Mutating a minibinder against a bacterial PDZ domain-containing protein

Target sequence: MEYPITPTDLRNLMSGEGGVDLERIVENGKQVAMRVVGVSPGTTAARLGARNGDTIETINDMPLSSVAEAYRIAAAVAKEPRIVIKGKRGDEPYETVLRFQA

Starting binder sequence: SSSSSSLSAYFKKAFMFFADLILAYKAGNKRLLRRIARKLEDFARRLEEEEEDDDDDDDDDDDDDDDDLVKAAKELKKAIKSLIKSV

Backbone model:
Amino acid sequence: MEYPITPTDLRNLMSGEGGVDLERIVENGKQVAMRVVGVSPGTTAARLGARNGDTIETINDMPLSSVAEAYRIAAAVAKEPRIVIKGKRGDEPYETVLRFQA
Amino acid sequence: SSSSSSLSAYFKKAFMFFADLILAYKAGNKRLLRRIARKLEDFARRLEEEEEDDDDDDDDDDDDDDDDLVKAAKELKKAIKSLIKSV
């Protein structure tokens, strides 16, 4: 699914007030994904298709495997026209594309 | 308050830097980009200070996660400096 976003939407999504919380998924001592939690109806996260229980494995094909990698993702994504989130919803792979409007 | 995990707080901080960075870059706001870079530098320095030098010959390679986080924050700061040139 592809959703248009504004910079304000992104800020609301990432803040704890209108956004989404994330929990680590660890396998064999290694973080392999983060799980979406804390999404409430009427929030920016819900409007953009986030559901509790979704996992996030990559952002723009970079693994979300540590806090350090999250900072590296930020560096890489800042100049891109879109943010591509991939992971699992239940047993099915999903992709969410957030596209900045001009 | 305490929260479930201090690592979740670190992820939230990373995502807040992420959102602020994207807002500043899309707005073409060089001044805000420089402020974000300075906040990252301060963040990295505070992480280094939490590993204050012991007076012993203690092994300081107990935990590499914080060291990698310091490096990643400095890499993001460098990336922001490069982005400033392109706005």
């Amino acid at each position: 699914m592809e959703y248009p976003i504004t910079p304000t939407d992104l800020r609301n999504l990432m803040s704890g007030e209108g956004g989404v919380d994330l929990e680590r998924i660890v396998e064999n001592g290694k973080q392999v994904a983060m799980r979406v939690v804390g999404v409430s109806p009427g929030t920016t996260a819900a409007r953009l298709g986030a559901r509790n229980g979704d996992t996030i494995e990559t952002i723009n094909d970079m693994p979300l495997s540590s806090v350090a990698e999250a900072y590296r993702i930020a560096a890489a994504v800042a100049k891109e026209p879109r943010i591509v989130i991939k992971g699992k919803r239940g047993d099915e792979p999903y992709e969410t594309v957030l596209r900045f409007q001009a | 308050s305490s929260s479930s995990s201090s690592l979740s707080a670190y992820f939230k901080k990373a995502f807040m830097f992420f959102a602020d960075l994207i807002l500043a870059y899309k707005a073409g706001n060089k001044r805000l980009l420089r402020r974000i870079a300075r906040k990252l530098e301060d963040f990295a320095r505070r992480l280094e200070e939490e590993e204050e030098d012991d007076d012993d010959d203690d092994d300081d390679d107990d935990d590499d996660d914080d060291d990698d986080l310091v490096k990643a924050a400095k890499e993001l700061k460098k990336a922001i400096k490069s982005l400033i040139k392109s706005v």

The target is a PDZ domain-containing protein from a Deltaproteobacteria bacterium, and the binder is an 87-residue minibinder. The site is largely hydrophobic. One target helix contributes Pro7, Leu10, Arg11 and Met14, another runs from Val67 to Ala78, and strands add Leu22, Arg24, Gln31, Met34 and Phe100. The binder lays its first helix along this surface, with its second and fourth helices meeting the region around target Tyr71.

All structures here are computed, and every verdict on binding is a prediction drawn from a modelled interface, not a measurement. Each variant is built on the running best, initially the starting binder, and its mutations are dropped unless I say they are kept.

The first variant has tyrosine in place of Phe11, which sits among target Arg24, Gln31, Met34, Ser66, Val67 and Ala70, and asparagine in place of Ala72, next to target Ala68 and Arg72. Predicted affinity is lower. The tyrosine hydrogen bonds to target Gln31 and the backbone of Ser66 and Val67, but binder Asp68 loses its salt bridge to target Arg72. The new bonds may not repay the cost of burying polar groups.

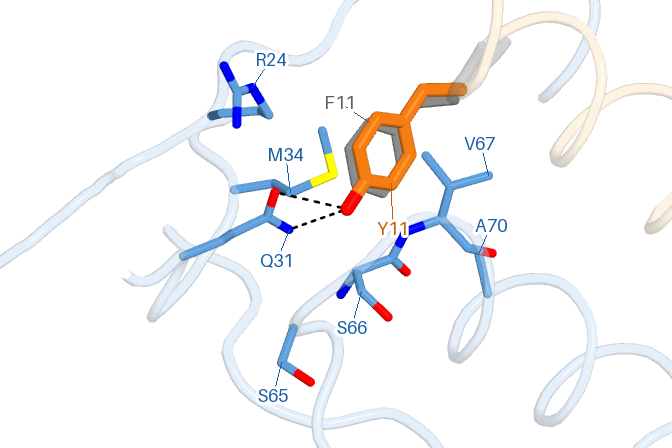
Tyrosine in place of Phe11 near target Arg24, Gln31 and Val67, with the old side chain gray, the new one orange and target residues blue. Only one of the repeated predictions is pictured each time, with dashes for its possible hydrogen bonds; some don't hold up in repeat predictions, and the text doesn't count them.

Next come phenylalanine in place of Tyr25, which touches target Ala78, and arginine in place of Lys26, which touches target Pro7 and Phe100 and hydrogen bonds to the Glu80 backbone. Predicted affinity is essentially unchanged. The phenylalanine only grazes Ala78, while arginine, also long and positive, reproduces the lysine's contacts.

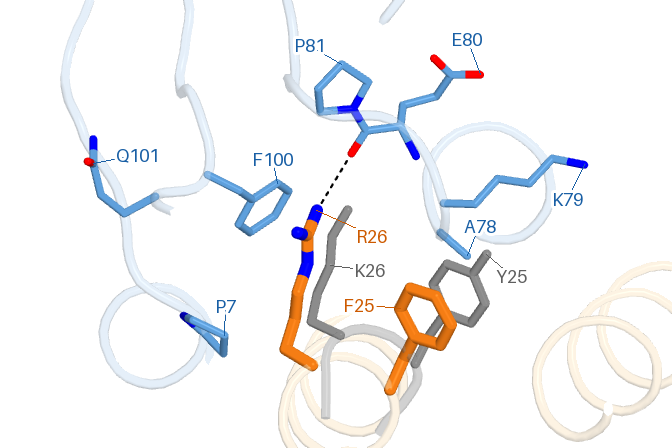
Phenylalanine in place of Tyr25 and arginine in place of Lys26, with target Pro7, Ala78, Glu80 and Phe100.

Tryptophan in place of Ala19, which faces target Leu10, Arg11 and Met14, is paired with glutamine in place of Tyr25, the neighbor of target Ala78. The predicted effect is strongly negative. No reliable binding arrangement emerges, so I can only suspect that tryptophan is too large for a spot so close to the target helix.

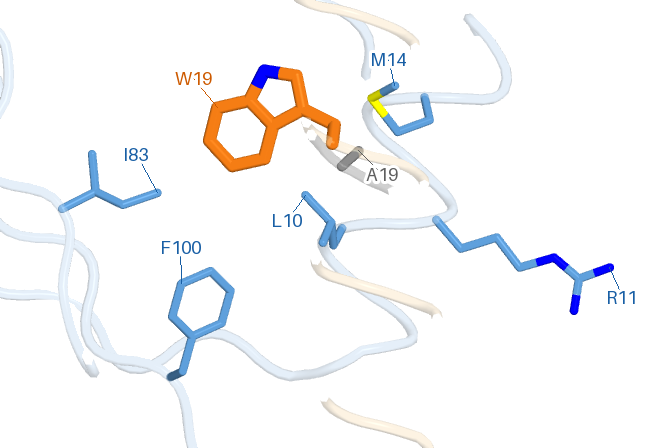
Tryptophan in place of Ala19, with target Leu10, Arg11 and Met14.

Another variant puts glutamate in place of Ile22, which lies against target Leu10, Ala78 and Phe100, and valine in place of Leu23, against target Pro7 and Arg11. It is predicted to bind far more weakly. The glutamate retains only Phe100 and the valine only Pro7. A charge in a hydrophobic patch is a likely cost, and the shorter valine may add to it.

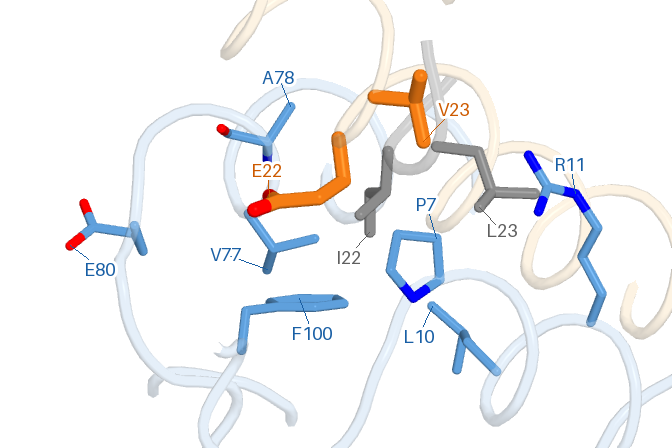
Glutamate in place of Ile22 and valine in place of Leu23, with target Pro7, Leu10, Arg11 and Phe100.

Aspartate in place of Phe11, the ring between target Arg24 and Val67, comes with phenylalanine in place of Leu83, which touches target Lys79. The modelled interaction gets much weaker. The binder shifts, the aspartate just brushes Val67, and the new phenylalanine finds no stable partner. A short, charged side chain probably cannot fill the space the ring leaves.

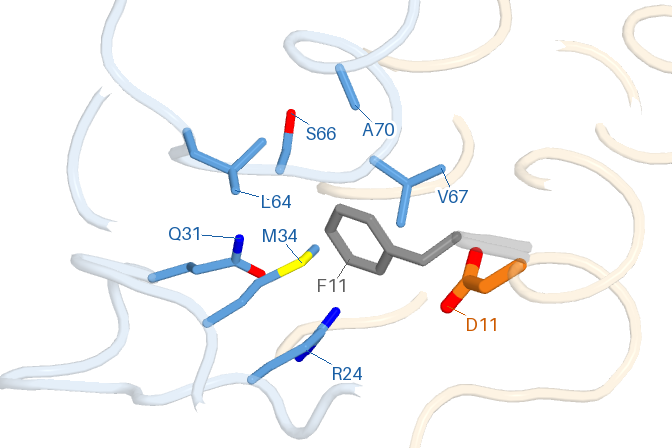
Aspartate in place of Phe11, with target Arg24, Met34 and Val67.

Valine in place of Phe17 and methionine in place of Phe43 replace two rings that both touch target Tyr71. The predicted effect is about neutral. Both replacements still reach Tyr71, suggesting that these positions can make do with nonaromatic hydrophobic side chains.

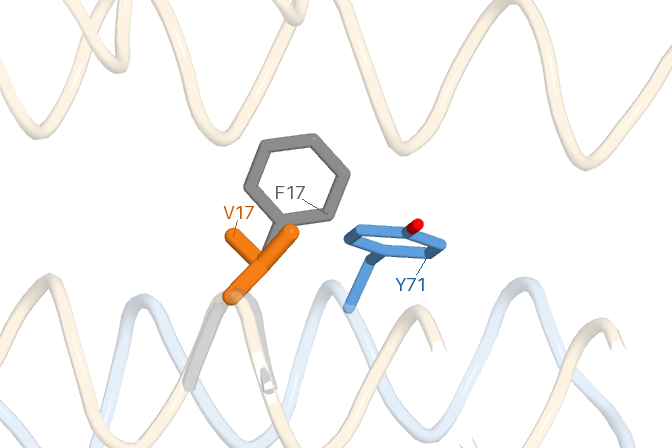
Valine in place of Phe17, with target Tyr71.

Now take valine in place of Ile22, beside target Leu10, Ala78 and Phe100, with arginine in place of Lys26, beside target Pro7, Phe100 and the Glu80 backbone. Predicted affinity is higher, and both mutations are kept in a new running best. Valine holds the isoleucine's partners and adds Pro7, while arginine preserves the lysine's contacts. The smaller hydrophobe may let the helix settle more snugly. Arginine made no evident difference in its earlier pairing, but valine is not tested alone.

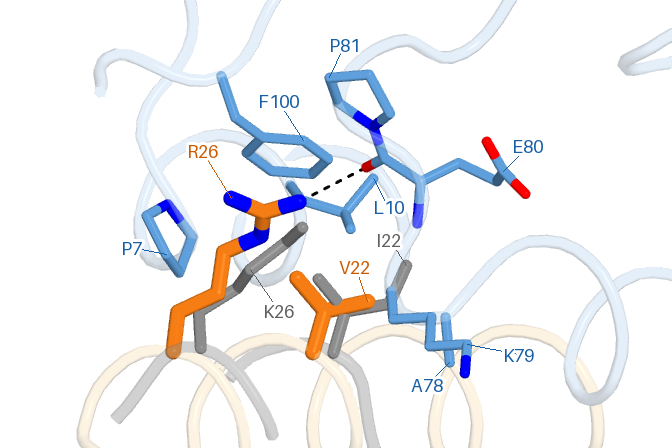
Valine in place of Ile22 and arginine in place of Lys26, with target Pro7, Leu10, Glu80 and Phe100.

Proline in place of Ala14, which touches target Tyr71, is combined with phenylalanine in place of Asp20, which forms a salt bridge with target Arg11. Predicted affinity is much lower. The binder moves: proline touches target Leu22 as well as Tyr71, and phenylalanine meets target Met14. Proline tends to distort a helix and the salt bridge is gone, so either could be responsible.

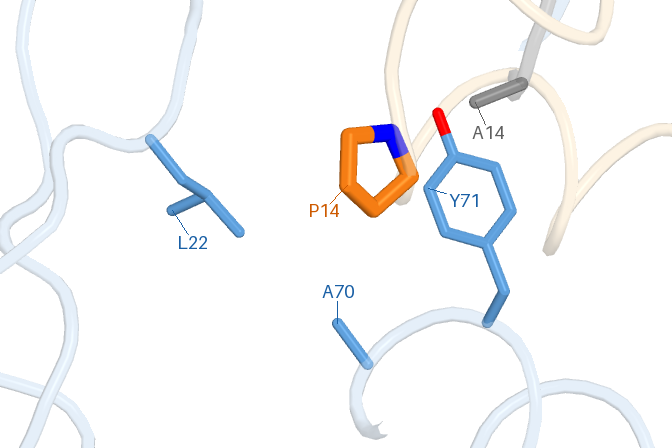
Proline in place of Ala14, with target Leu22, Ala70 and Tyr71 and the old binder overlaid on the new pose.

The next variant has alanine in place of Ser8, which skims target Asp21, and isoleucine in place of Phe18, which contacts target Leu10, Ala74, Val77 and Ile83. The modelled interaction stays about as strong. Alanine has no lasting contact and isoleucine retains only Ala74. Binder Phe15 picks up target Met34, but the contacts do not really explain why so much can be given up.

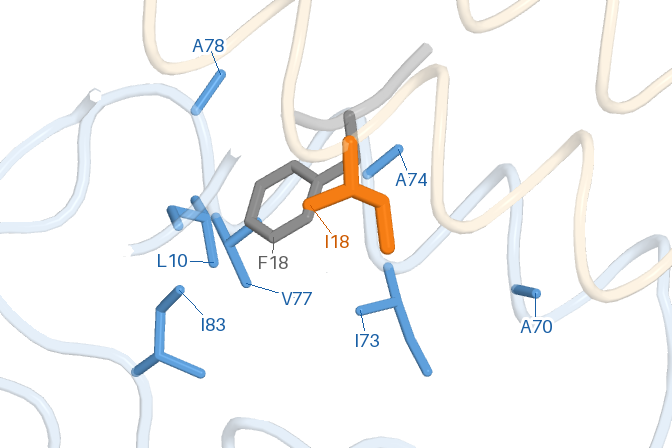
Isoleucine in place of Phe18, with target Leu10, Ala74, Val77 and Ile83.

Arginine in place of Phe11, the ring beside target Arg24, Met34 and Val67, goes with valine in place of Ala14, beside target Tyr71. This variant is predicted to bind much more weakly. Its placement on the target is too uncertain to read contacts from. A positive charge near Arg24 may be repelled, and branched valine may crowd Tyr71.

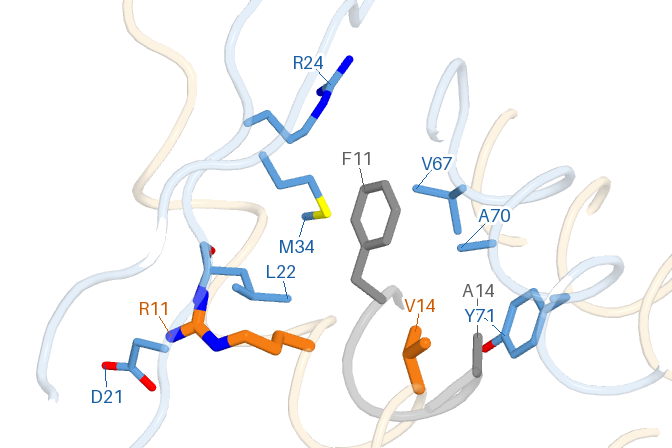
Arginine in place of Phe11 and valine in place of Ala14, with target Arg24, Val67 and Tyr71.

Then come methionine in place of Phe15, which touches target Met14, Leu22 and Leu64, and leucine in place of Phe18, which touches target Leu10, Ala74, Val77 and Ile83. The predicted effect is large and negative. Methionine holds only Met14, and leucine only Ala74 and Val77. Since isoleucine at 18 lost more contacts without evident harm, position 15 is the likelier cause.

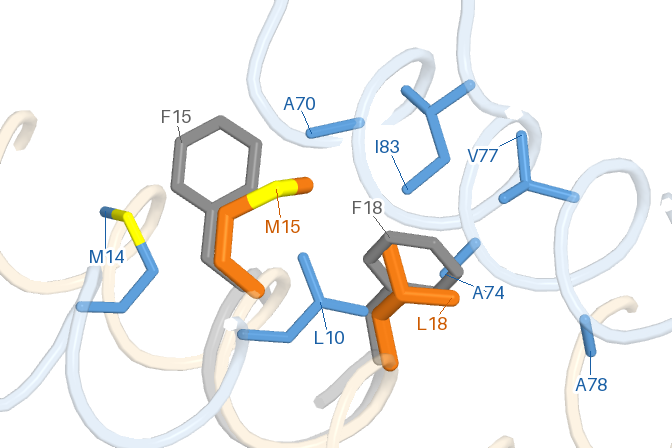
Methionine in place of Phe15 and leucine in place of Phe18, with target Leu10, Met14, Ala74 and Val77.

Lysine in place of Met16, which rests on target Met14, is tried with glycine in place of Ala19, which faces target Leu10, Arg11 and Met14. The modelled interaction gets stronger, so both mutations join the running best. Each new residue makes only glancing contact, while binder Phe18 gains target Met14. Removing the methyl group at 19 may allow a closer approach, which would fit the tryptophan result, although the lysine's share cannot be separated.

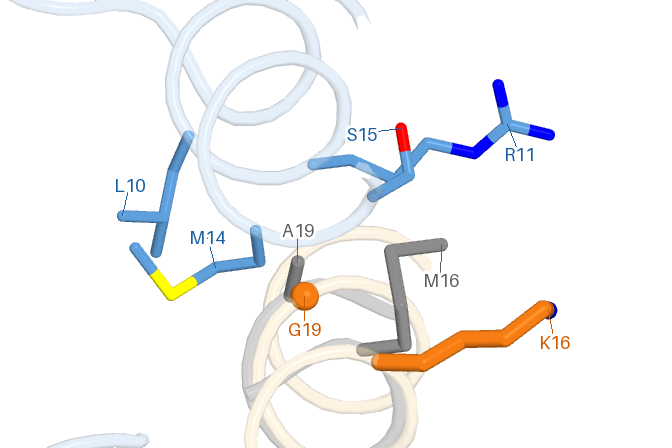
Lysine in place of Met16 and glycine in place of Ala19, with target Leu10, Arg11, Met14 and Ser15.

On this background, one variant has methionine in place of Phe15, now touching target Met14, Leu22 and Met34, and asparagine in place of Ala72, by target Ala68 and Arg72. Predicted affinity is far lower. The binder shifts, leaving methionine against target Met14 and Tyr71 and asparagine against target Val67. Binder Phe11 loses target Arg24 and Gln31, so the ring at 15 may help seat its neighbor.

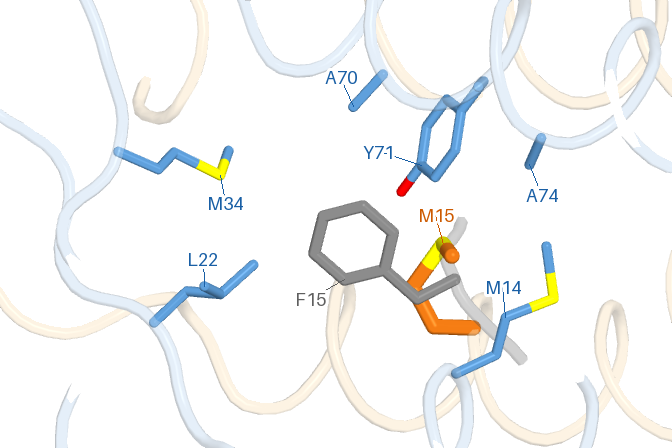
Methionine in place of Phe15, with target Met14, Leu22, Met34 and Tyr71.

Methionine in place of Phe15, with the same starting contacts, is also combined with alanine in place of Glu75, which forms a salt bridge with target Arg72. The modelled interaction gets far weaker. Methionine reaches only target Met14, the salt bridge disappears, and binder Phe11 again loses target Arg24. Both the hydrophobic and the electrostatic loss could contribute.

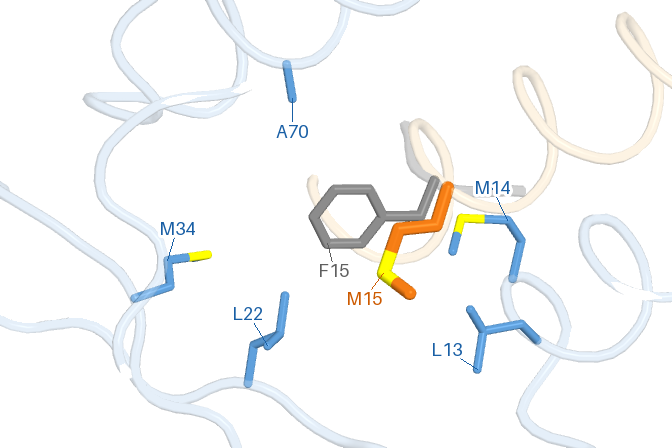
Methionine in place of Phe15, with target Met14, Leu22, Met34 and Ala70.

Glycine in place of Ala14, against target Tyr71, accompanies leucine in place of Phe18, against target Leu10, Met14, Ala74 and Val77. The pair is predicted to bind much more weakly. The glycine backbone hydrogen bonds to Tyr71, but leucine misses Leu10 and Met14, and binder Leu76 loses Tyr71. Glycine may loosen the helix, or leucine may fit less well than isoleucine did on an earlier background.

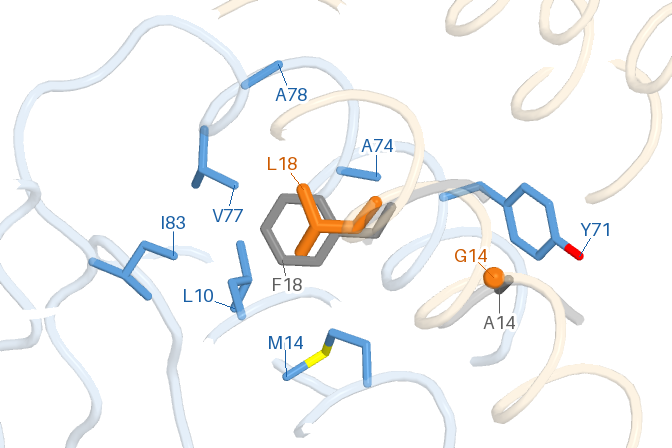
Glycine in place of Ala14 and leucine in place of Phe18, with target Leu10, Met14, Tyr71 and Val77.

Leucine in place of Ser4, a loop residue with no regular target partner, comes with methionine in place of Phe15, the ring against target Met14, Leu22 and Met34. The predicted effect is strongly negative. Leucine merely brushes target Arg24, and methionine loses Met34. With the other mutation so peripheral, this is the clearest hint that a flexible chain cannot stand in for the ring at 15.

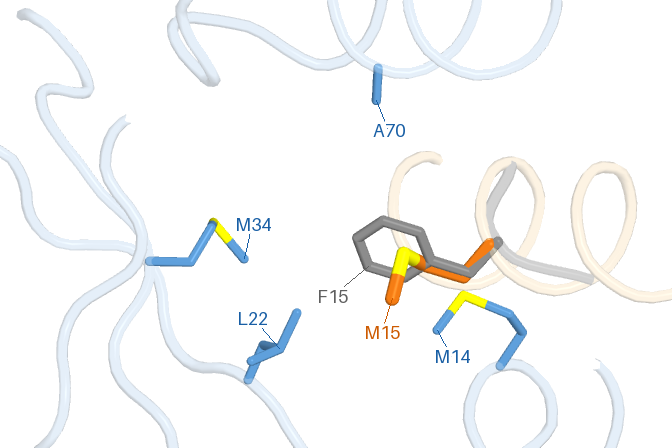
Methionine in place of Phe15, with target Met14, Leu22, Met34 and Ala70.

Glycine in place of Ala14, by target Tyr71, is next paired with methionine in place of Phe15, by target Met14, Leu22 and Met34. Predicted affinity is lower. Glycine hardly reaches Tyr71, methionine keeps only Met14, and binder Tyr10 and Phe11 also lose contacts, suggesting a looser fit. The contacts do not show why this drop is milder than the others involving methionine at 15.

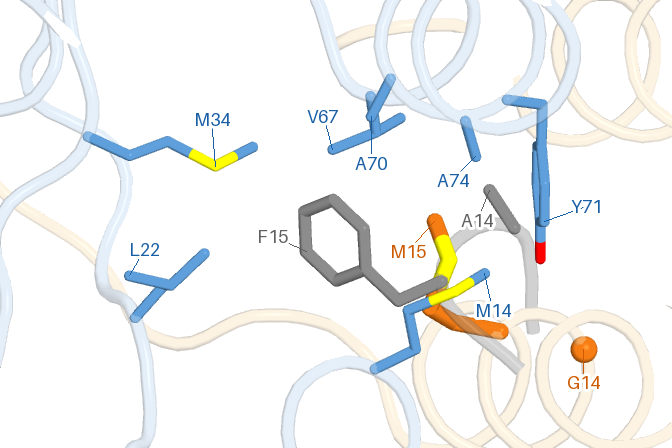
Glycine in place of Ala14 and methionine in place of Phe15, with target Met14, Leu22, Met34 and Tyr71.

In the fourth helix, a variant has aspartate in place of Lys74, which has no consistent target contact, and alanine in place of Glu75, the salt bridge partner of target Arg72. It is predicted to bind far more weakly. Aspartate stays off the target, and alanine touches target Ala68 and Arg72 without pairing charges. The lost salt bridge is the obvious suspect, though reversing the charge at 74 could unsettle the binder itself.

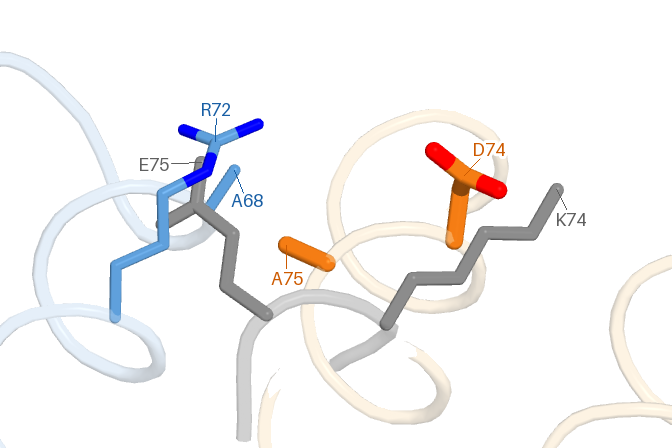
Aspartate in place of Lys74 and alanine in place of Glu75, with target Ala68 and Arg72 and the old binder overlaid on the new pose.

Methionine in place of Phe15 and leucine in place of Phe18 return on the current running best, where the two rings together cover target Leu10, Met14, Leu22, Met34, Ala74 and Val77. The modelled interaction gets much weaker. Methionine keeps only Met14, leucine only Ala74 and Val77, and binder Phe11 loses target Arg24 and Gln31. The smaller side chains probably underfill the middle of the site.

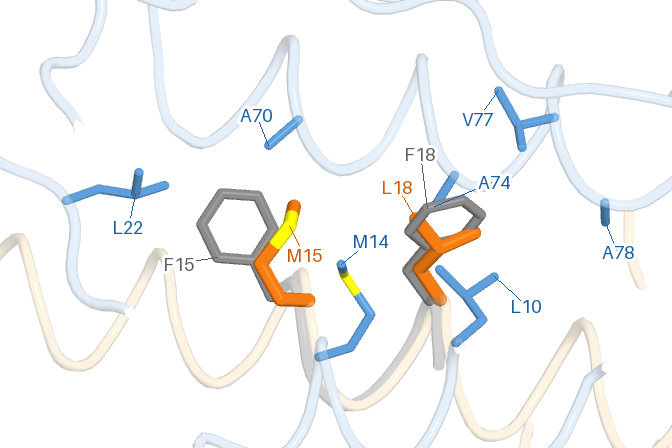
Methionine in place of Phe15 and leucine in place of Phe18, with target Leu10, Met14, Leu22 and Val77.

The best design overall therefore carries lysine in place of Met16, glycine in place of Ala19, valine in place of Ile22 and arginine in place of Lys26. It is predicted to bind much more tightly than the starting binder, and its interface is modelled with confidence.

Final binder sequence: SSSSSSLSAYFKKAFKFFGDLVLAYRAGNKRLLRRIARKLEDFARRLEEEEEDDDDDDDDDDDDDDDDLVKAAKELKKAIKSLIKSV

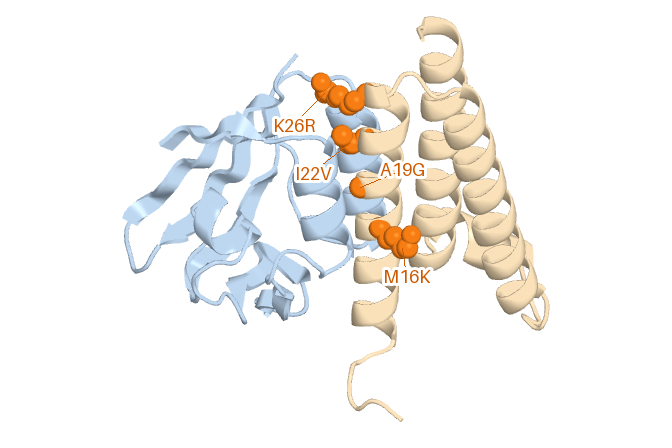
The whole final complex, with the target pale blue, the binder pale orange and side chains that differ from the start as orange spheres.

So what does this target want? Bearing in mind that every mutation was tested with a partner, the predictions favor phenylalanine at binder position 11, between target Arg24 and Val67, and at 15, against target Met14, Leu22 and Met34. Position 18 carries a hydrophobic side chain toward target Ala74 and Val77, with phenylalanine the safest choice and isoleucine tolerated once. Small residues are favored at close approaches: alanine at 14, glycine at 19 and valine at 22. Binder positions 17 and 43 accept other hydrophobes against target Tyr71.

Around the rim, the predictions favor lysine at 16 alongside glycine at 19, a long positive side chain at 26 reaching the target Glu80 backbone, and keeping the acids that meet target arginines: binder Asp20 with Arg11, and binder Asp68 and Glu75 with Arg72. They argue against charges at 11 or 22, tyrosine at 11, methionine at 15, leucine at 18, bulk at 19, asparagine at 72, and proline, valine or glycine at 14.